# Designing a minibinder for HycI

The target is the hydrogenase maturation peptidase HycI from a candidate division WOR-3 bacterium.

Target sequence: MQTRWLKILNKEINSTRQICILGVGNSQKGDDGVGPLIIKKLRFEINKKKFNDILLIDGGEAPENFSGEIRRFQPGLTIIIDACAGGRKPGTIYIVNPDKIQYDDISTHKLPLSMLVKFLEDTIPTKVIIIGIEPKNCNFQEAISQEVDKSIEKLISTIILLLSNWKKTIPQTPQRAP

Starting binder sequence: GDWEDLRRFIERYERLKRGGKVHPDALDHLEYMLKRMERLIERGEKRKVEKNKIIIEIFLKKLES

Here is the predicted structure of the unmutated complex.
Amino acid sequence: MQTRWLKILNKEINSTRQICILGVGNSQKGDDGVGPLIIKKLRFEINKKKFNDILLIDGGEAPENFSGEIRRFQPGLTIIIDACAGGRKPGTIYIVNPDKIQYDDISTHKLPLSMLVKFLEDTIPTKVIIIGIEPKNCNFQEAISQEVDKSIEKLISTIILLLSNWKKTIPQTPQRAP
Amino acid sequence: GDWEDLRRFIERYERLKRGGKVHPDALDHLEYMLKRMERLIERGEKRKVEKNKIIIEIFLKKLES
């Protein structure tokens, strides 16, 4: 039996030909660095496997600076990865409902994700999902907690597996003639 | 009121745009937020307007810093 976030991620990946993965957060603030760290690790894995229909963006604390790059790529799916405090056990991976994010959820971000999602979906023909990882600590200069680190490895392994299967099941994009 | 708050936000947006130091994509995002606030005011969605103002203020302060 698959967990809910895995089922949703698998469904959404298999409904598109191009995928953007956007990591958000601050790598100097403990578990708030989960998004950027996952992008860094995915870049290493994806370069080895030559996934040409995937755009990886380390958005840091200013993901709004990358909307043009996302728009030019035209992904059918944009996956935002971020540390999201929702009262769950540290390290819990879950799909975040952007309409349920309260404006007082500023402990891990300066800009609420709900507005970023609305902006992307209104201005780019992409479906956006948010994968949240429950943080333990987001203190300045702290390392990633053990709970979140285990979840990072699980999420990366899952994404790579899903992308590998996805590559085998989609029609190949014809090469453009010069 | 809400229209005056929007006008003041637009003035700050224009100053940032003239200053030339803010990433164009971030300015596009801020412009989108202002247009959304305008639409919410026109539709009388008072609660969403208040939430939108909080977010715009946070974003403006980020870009102005």

Every structure and binding outcome here is a computed prediction, and none comes from an assay.

## Helices 2 and 3 of the binder

Would Y32D/F59L/K62Q in the starting binder be a predicted gain or loss for binding? A large loss, and no reliable complex emerges. In the parent, Y32 lies against target K118 and F119 and hydrogen-bonds to D122, while F59 rests on target E64 and K62 forms a salt bridge with it. The mutations remove two rings and a positive charge and put an acid near target D122. Any of these could be responsible.

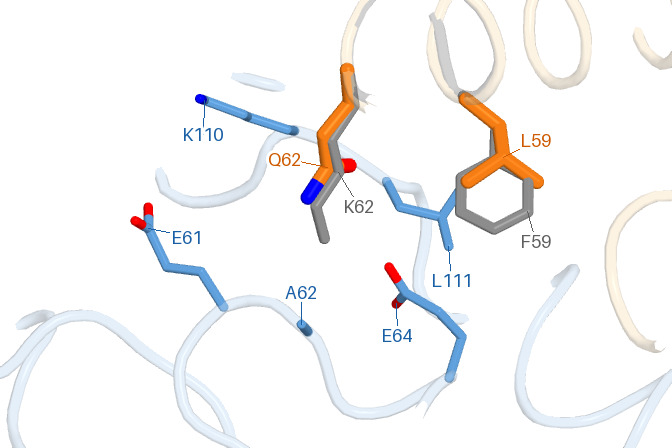
K62Q and F59L overlaid on the parent's pose near target E61 and E64, with old side chains gray, new ones orange and target residues blue. In every panel, a dashed line is a polar contact in that particular model; the text counts only contacts that most of the models share.

What happens to predicted affinity when D25E is introduced? It falls sharply, leaving no dependable pose. Binder D25 sits against target N65 and hydrogen-bonds to the backbone of G68. Glutamate keeps the charge but adds a carbon, which suggests that length matters here.

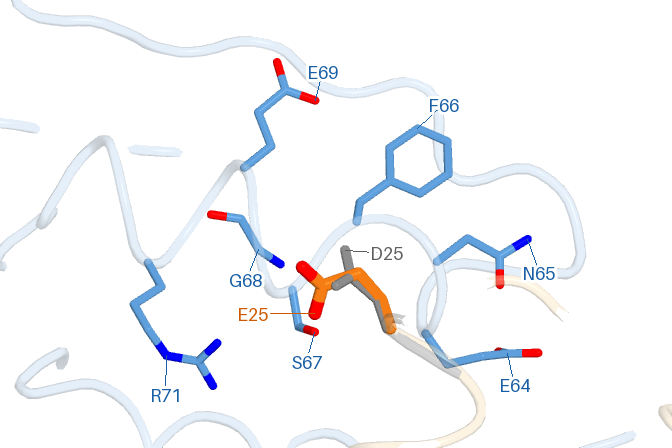
D25E overlaid on the parent's pose near target N65 and G68.

Will H29D let the binder engage the target more strongly in the model? No, far less strongly, and its placement becomes uncertain. Binder H29 touches target E64, L116 and F119. Aspartate probably suits neither the neighboring acid nor the two hydrophobic side chains.

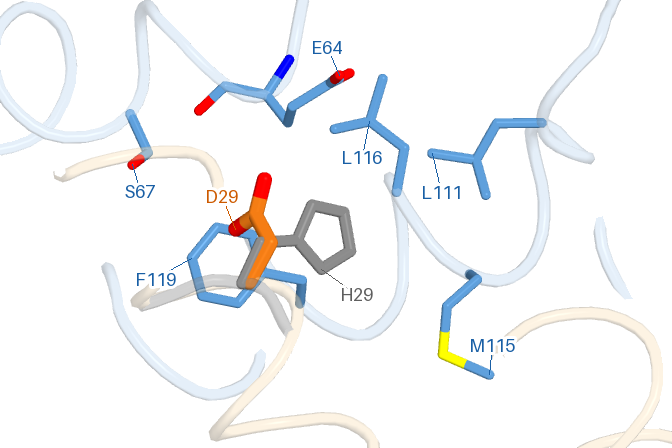
H29D overlaid on the parent's pose near target E64, L116 and F119.

What is your best estimate: does H23E/I55M/F59Y strengthen, weaken or preserve binding? It weakens it, by the computed estimate. Binder E23 still touches target N65 but lacks the histidine's hydrogen bond to its backbone. M55 keeps the contacts with target P112 and M115, and Y59 adds a hydrogen bond to target E64. A new bond evidently does not guarantee a better design, though we cannot assign blame among the three.

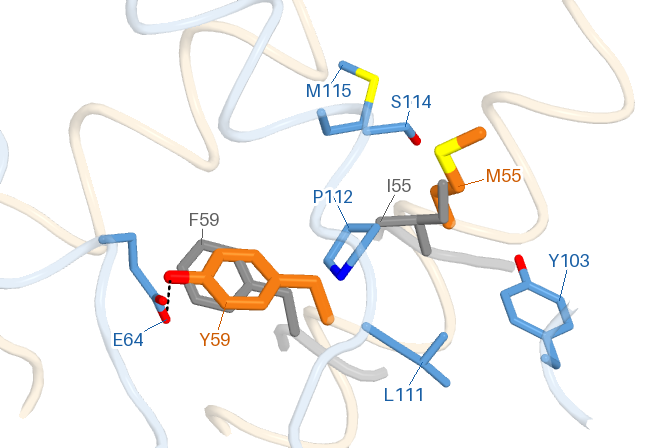
I55M and F59Y near target E64, P112 and M115.

So if I introduce L63I, does predicted binding go down? No, it goes up, and this design becomes the parent. Either side chain only grazes target E64. Binder Y32 gains a contact with target M115, but that also appeared in the weaker H23E/I55M/F59Y design, so the contacts do not really explain the improvement.

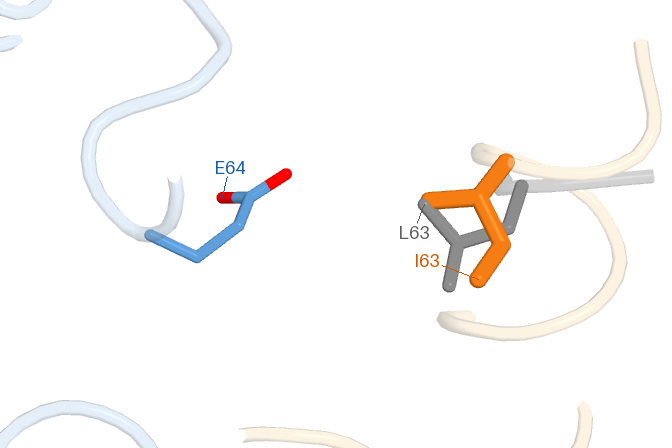
L63I beside target E64.

## Around target N65 and F119

Would D25N/H29L be a gain or a loss in the prediction? A large gain, and both mutations are carried forward. Binder N25 stays against target N65 and hydrogen-bonds to its backbone, where D25 bonded to that of G68. Binder L29 keeps target M115 and F119, adds L111, and leaves E64 and L116 in this model. Leucine plausibly suits this oily patch, while asparagine removes a charge near the target's acids without adding length. We cannot divide the credit.

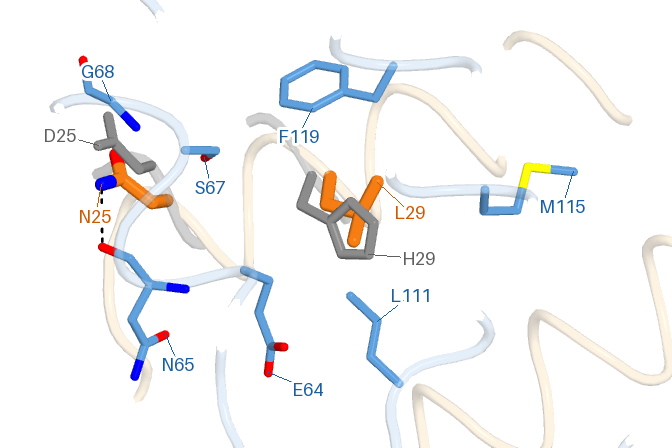
H29L and D25N near target N65, G68, L111, M115 and F119.

What does A26Y do to modelled affinity? It falls steeply. Binder A26 only brushes target E64 and N65, whereas tyrosine presses on E64 and hydrogen-bonds to N65. But the binder shifts: its D28 gains a salt bridge to target R71, while H23 and N25 lose their packing against target N65 and I55 leaves target Y103. The ring seems too big for the original fit.

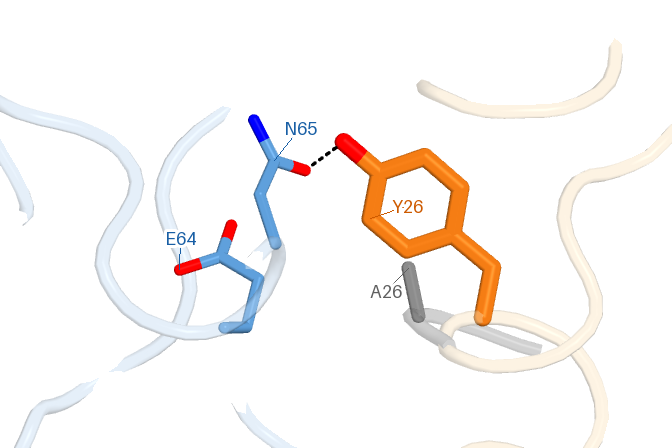
A26Y beside target E64 and N65.

Is H23S expected to let the binder engage more strongly? No, less strongly. In this parent, H23 leans on target N65 from a loop. Serine offers a hydrogen bond to N65 instead, which apparently does not make up for the ring's broader contact.

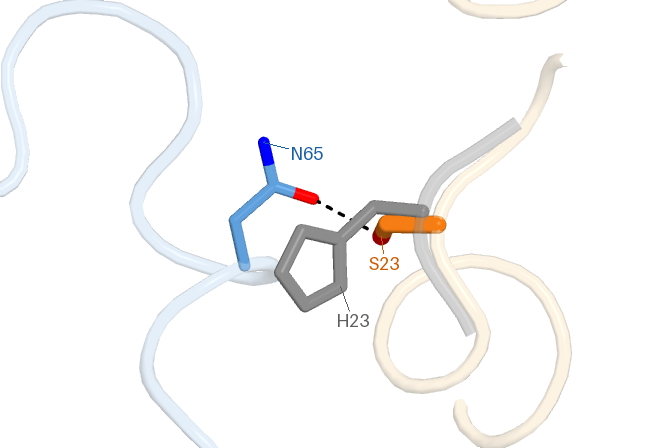
H23S beside target N65.

## Around target P112 and E64

Does I58M strengthen, weaken or preserve binding, at your best estimate? It preserves it, as computed, and the parent stays. Binder I58 lies against target Y103 and P112. Methionine merely skims target T108, and binder I55 also loses Y103, so these contacts appear to be dispensable here.

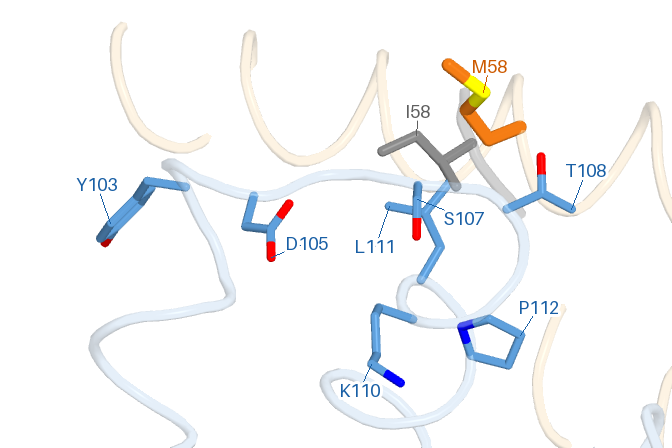
I58M near target Y103, T108 and P112.

If I introduce L29F/K62H, does modelled binding go down? Yes, it drops. Binder F29 keeps all of leucine's partners and adds target E64 and L116. H62 retains the hydrogen bond to the backbone of target E61, but loses the salt bridge to E64 and a contact with T108. The missing charge pair may outweigh the extra packing, or the ring may crowd the patch.

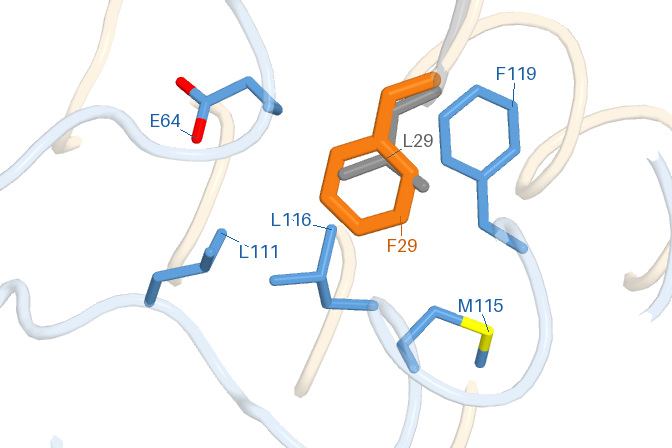
L29F near target E64, L111, M115, L116 and F119.

Is L29D a predicted gain or loss? A heavy loss, with no trustworthy pose. Binder L29 nestles among target L111, M115 and F119. Aspartate has now replaced both histidine and leucine with the same result, probably because burying a charge in this patch is costly.

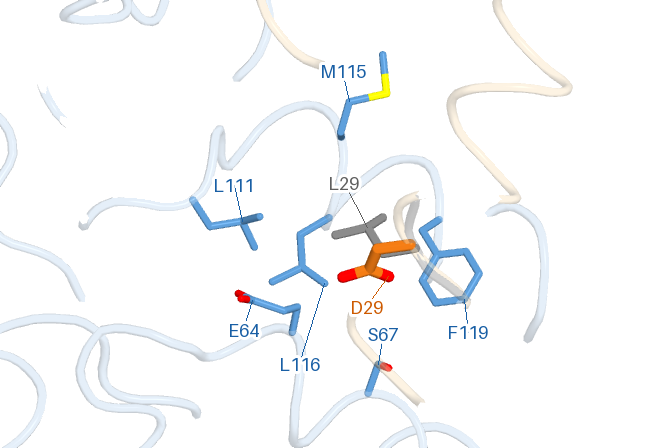
L29D overlaid on the parent's pose near target L111, M115 and F119.

What happens to computed affinity with F59H? It falls a long way, and the model cannot settle on a complex. Binder F59 lies against target E64 and L111. Histidine is aromatic too, but smaller and more polar, so this position seems to need a broad hydrophobic face.

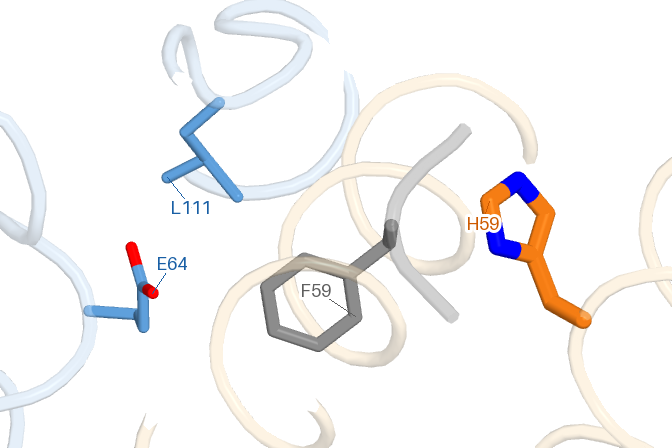
F59H overlaid on the parent's pose near target E64 and L111.

Will A26N/I55N/I63H give stronger predicted engagement? No, far weaker, without a convincing pose. Binder I55 covers target Y103, P112 and M115, while A26 and I63 lie at the fringe of target E64. Putting asparagine on that hydrophobic surface is a plausible cause, but all three positions turn polar together.

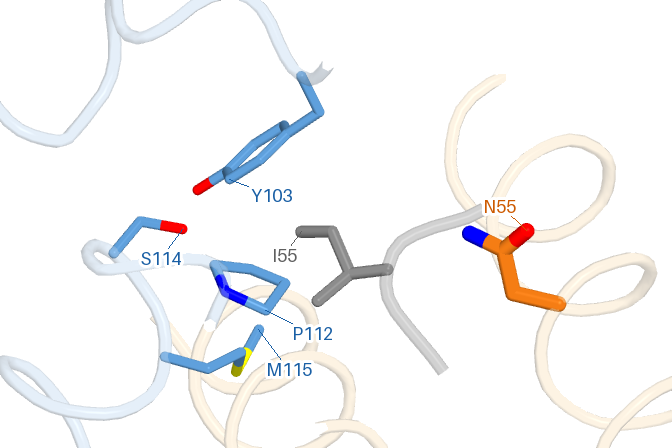
I55N overlaid on the parent's pose near target Y103, P112 and M115.

## Along binder helix 2

Would you estimate that N25R strengthens, weakens or preserves binding? It weakens it greatly, by the model's estimate. Arginine still touches target N65 but loses asparagine's hydrogen bond to the backbone. With glutamate also faring badly, long side chains of either charge seem ill-suited to binder position 25.

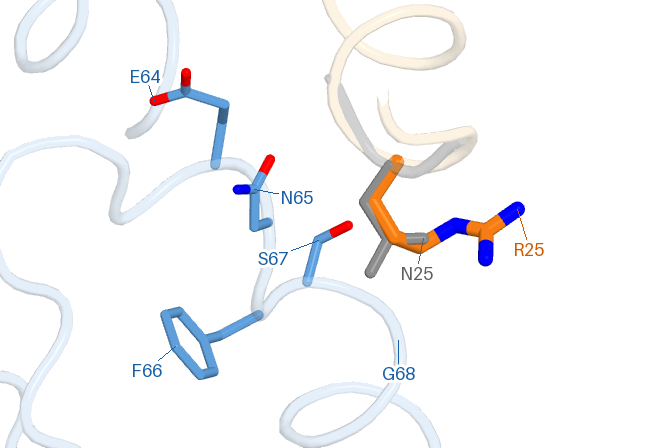
N25R near target N65 and G68.

So if I make M33Q, does predicted binding go down? Yes, it drops. Binder M33 rests on target M115. Glutamine keeps that contact and adds a hydrogen bond to the M115 backbone, but the bond probably does not repay the cost of stripping water from an amide.

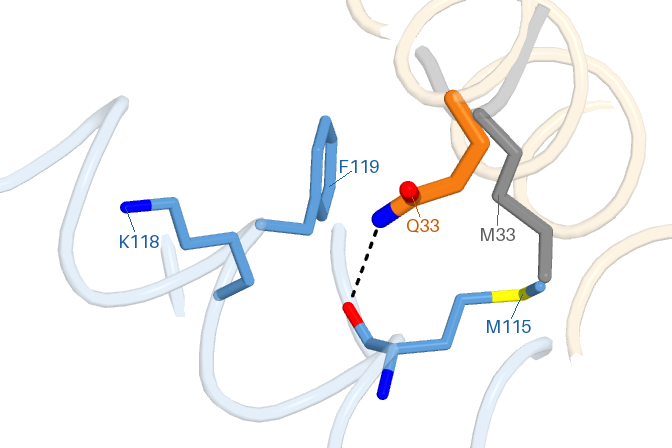
M33Q near target M115, K118 and F119.

Would L40F/E45L be a modelled gain or loss? Neither one, and the parent stays. Binder position 40, in helix 2, and position 45, in a loop, make no persistent contact with the target before or after, which fits the unchanged outcome.

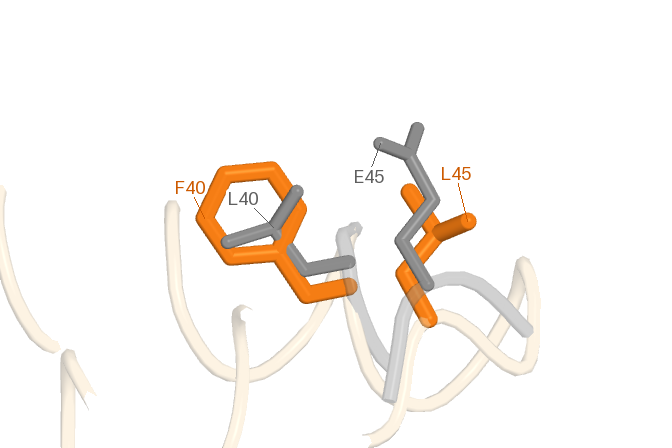
L40F and E45L, with no target residue close enough to be drawn.

## Along binder helix 3

What happens to predicted affinity when I58L/K62L is introduced? It falls sharply. Neither leucine holds a lasting contact with the target. Binder position 58 gives up target Y103 and P112, and position 62 gives up the E64 salt bridge, the E61 backbone bond and T108. Since I58M shed the same contacts at no clear cost, the lysine is the likelier cause, although it is never changed alone.

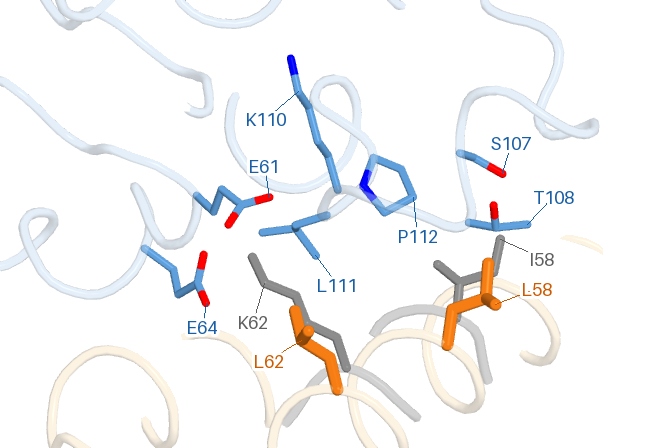
K62L and I58L near target E61, E64, T108 and P112.

Will G19E/N52Q/K61E let the binder engage more strongly in the model? Yes, more strongly, and all three are kept. Binder positions 19 and 61 have no regular target contact with either side chain, and Q52, like N52, only grazes target M115. The contacts do not explain the gain. Replacing glycine might steady helix 1, but that is conjecture.

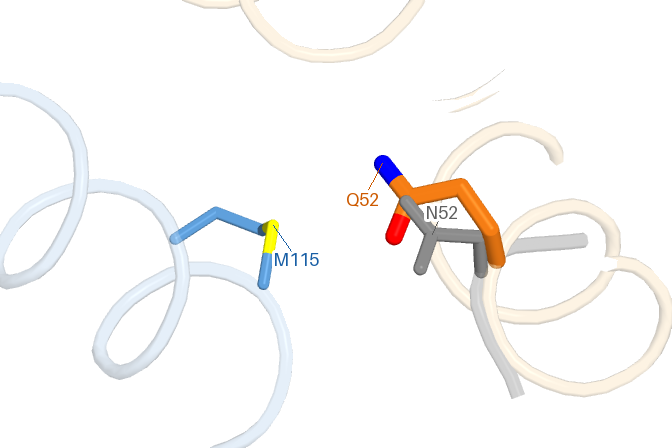
N52Q beside target M115.

## What HycI wants from a binder

The best design is this last one, carrying G19E/D25N/H29L/N52Q/K61E/L63I. It is predicted to bind far better than the starting binder, with a confidently modelled interface.

Final binder sequence: GDWEDLRRFIERYERLKREGKVHPNALDLLEYMLKRMERLIERGEKRKVEKQKIIIEIFLEKIES

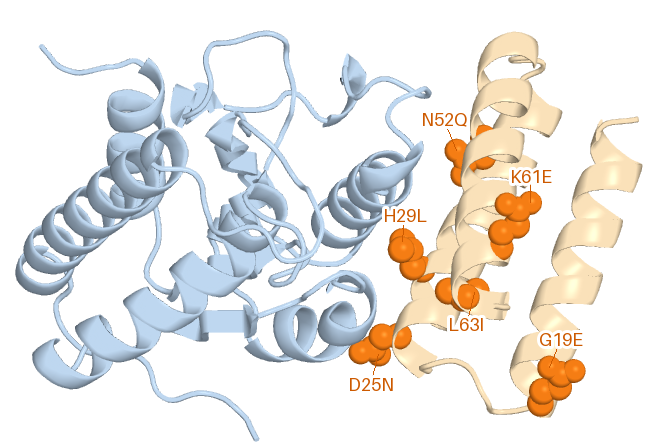
The final complex, with the target pale blue, the binder pale orange and side chains that differ from the start as orange spheres.

The predictions favor hydrophobic side chains over the target's patch of L111, P112, M115, L116 and F119. That means leucine at binder position 29, methionine at 33 and phenylalanine at 59. Isoleucine at 55 and tyrosine at 32, which also hydrogen-bonds to target D122, complete the cover, though neither is tested alone.

Around target N65, they favor histidine at binder position 23, a small residue at 26 and a short polar one at 25. In the final model, binder N25 hydrogen-bonds to the backbone of target G68. They also favor keeping binder K62 paired with target E64, since every design that replaces it does worse, albeit always alongside other mutations.

The predictions argue against aspartate at binder position 29, polar replacements at 33 and 59, long charged side chains at 25 and a bulky ring at 26. An added hydrogen bond is not enough to justify a mutation: several designs gain one and are still predicted to bind less well.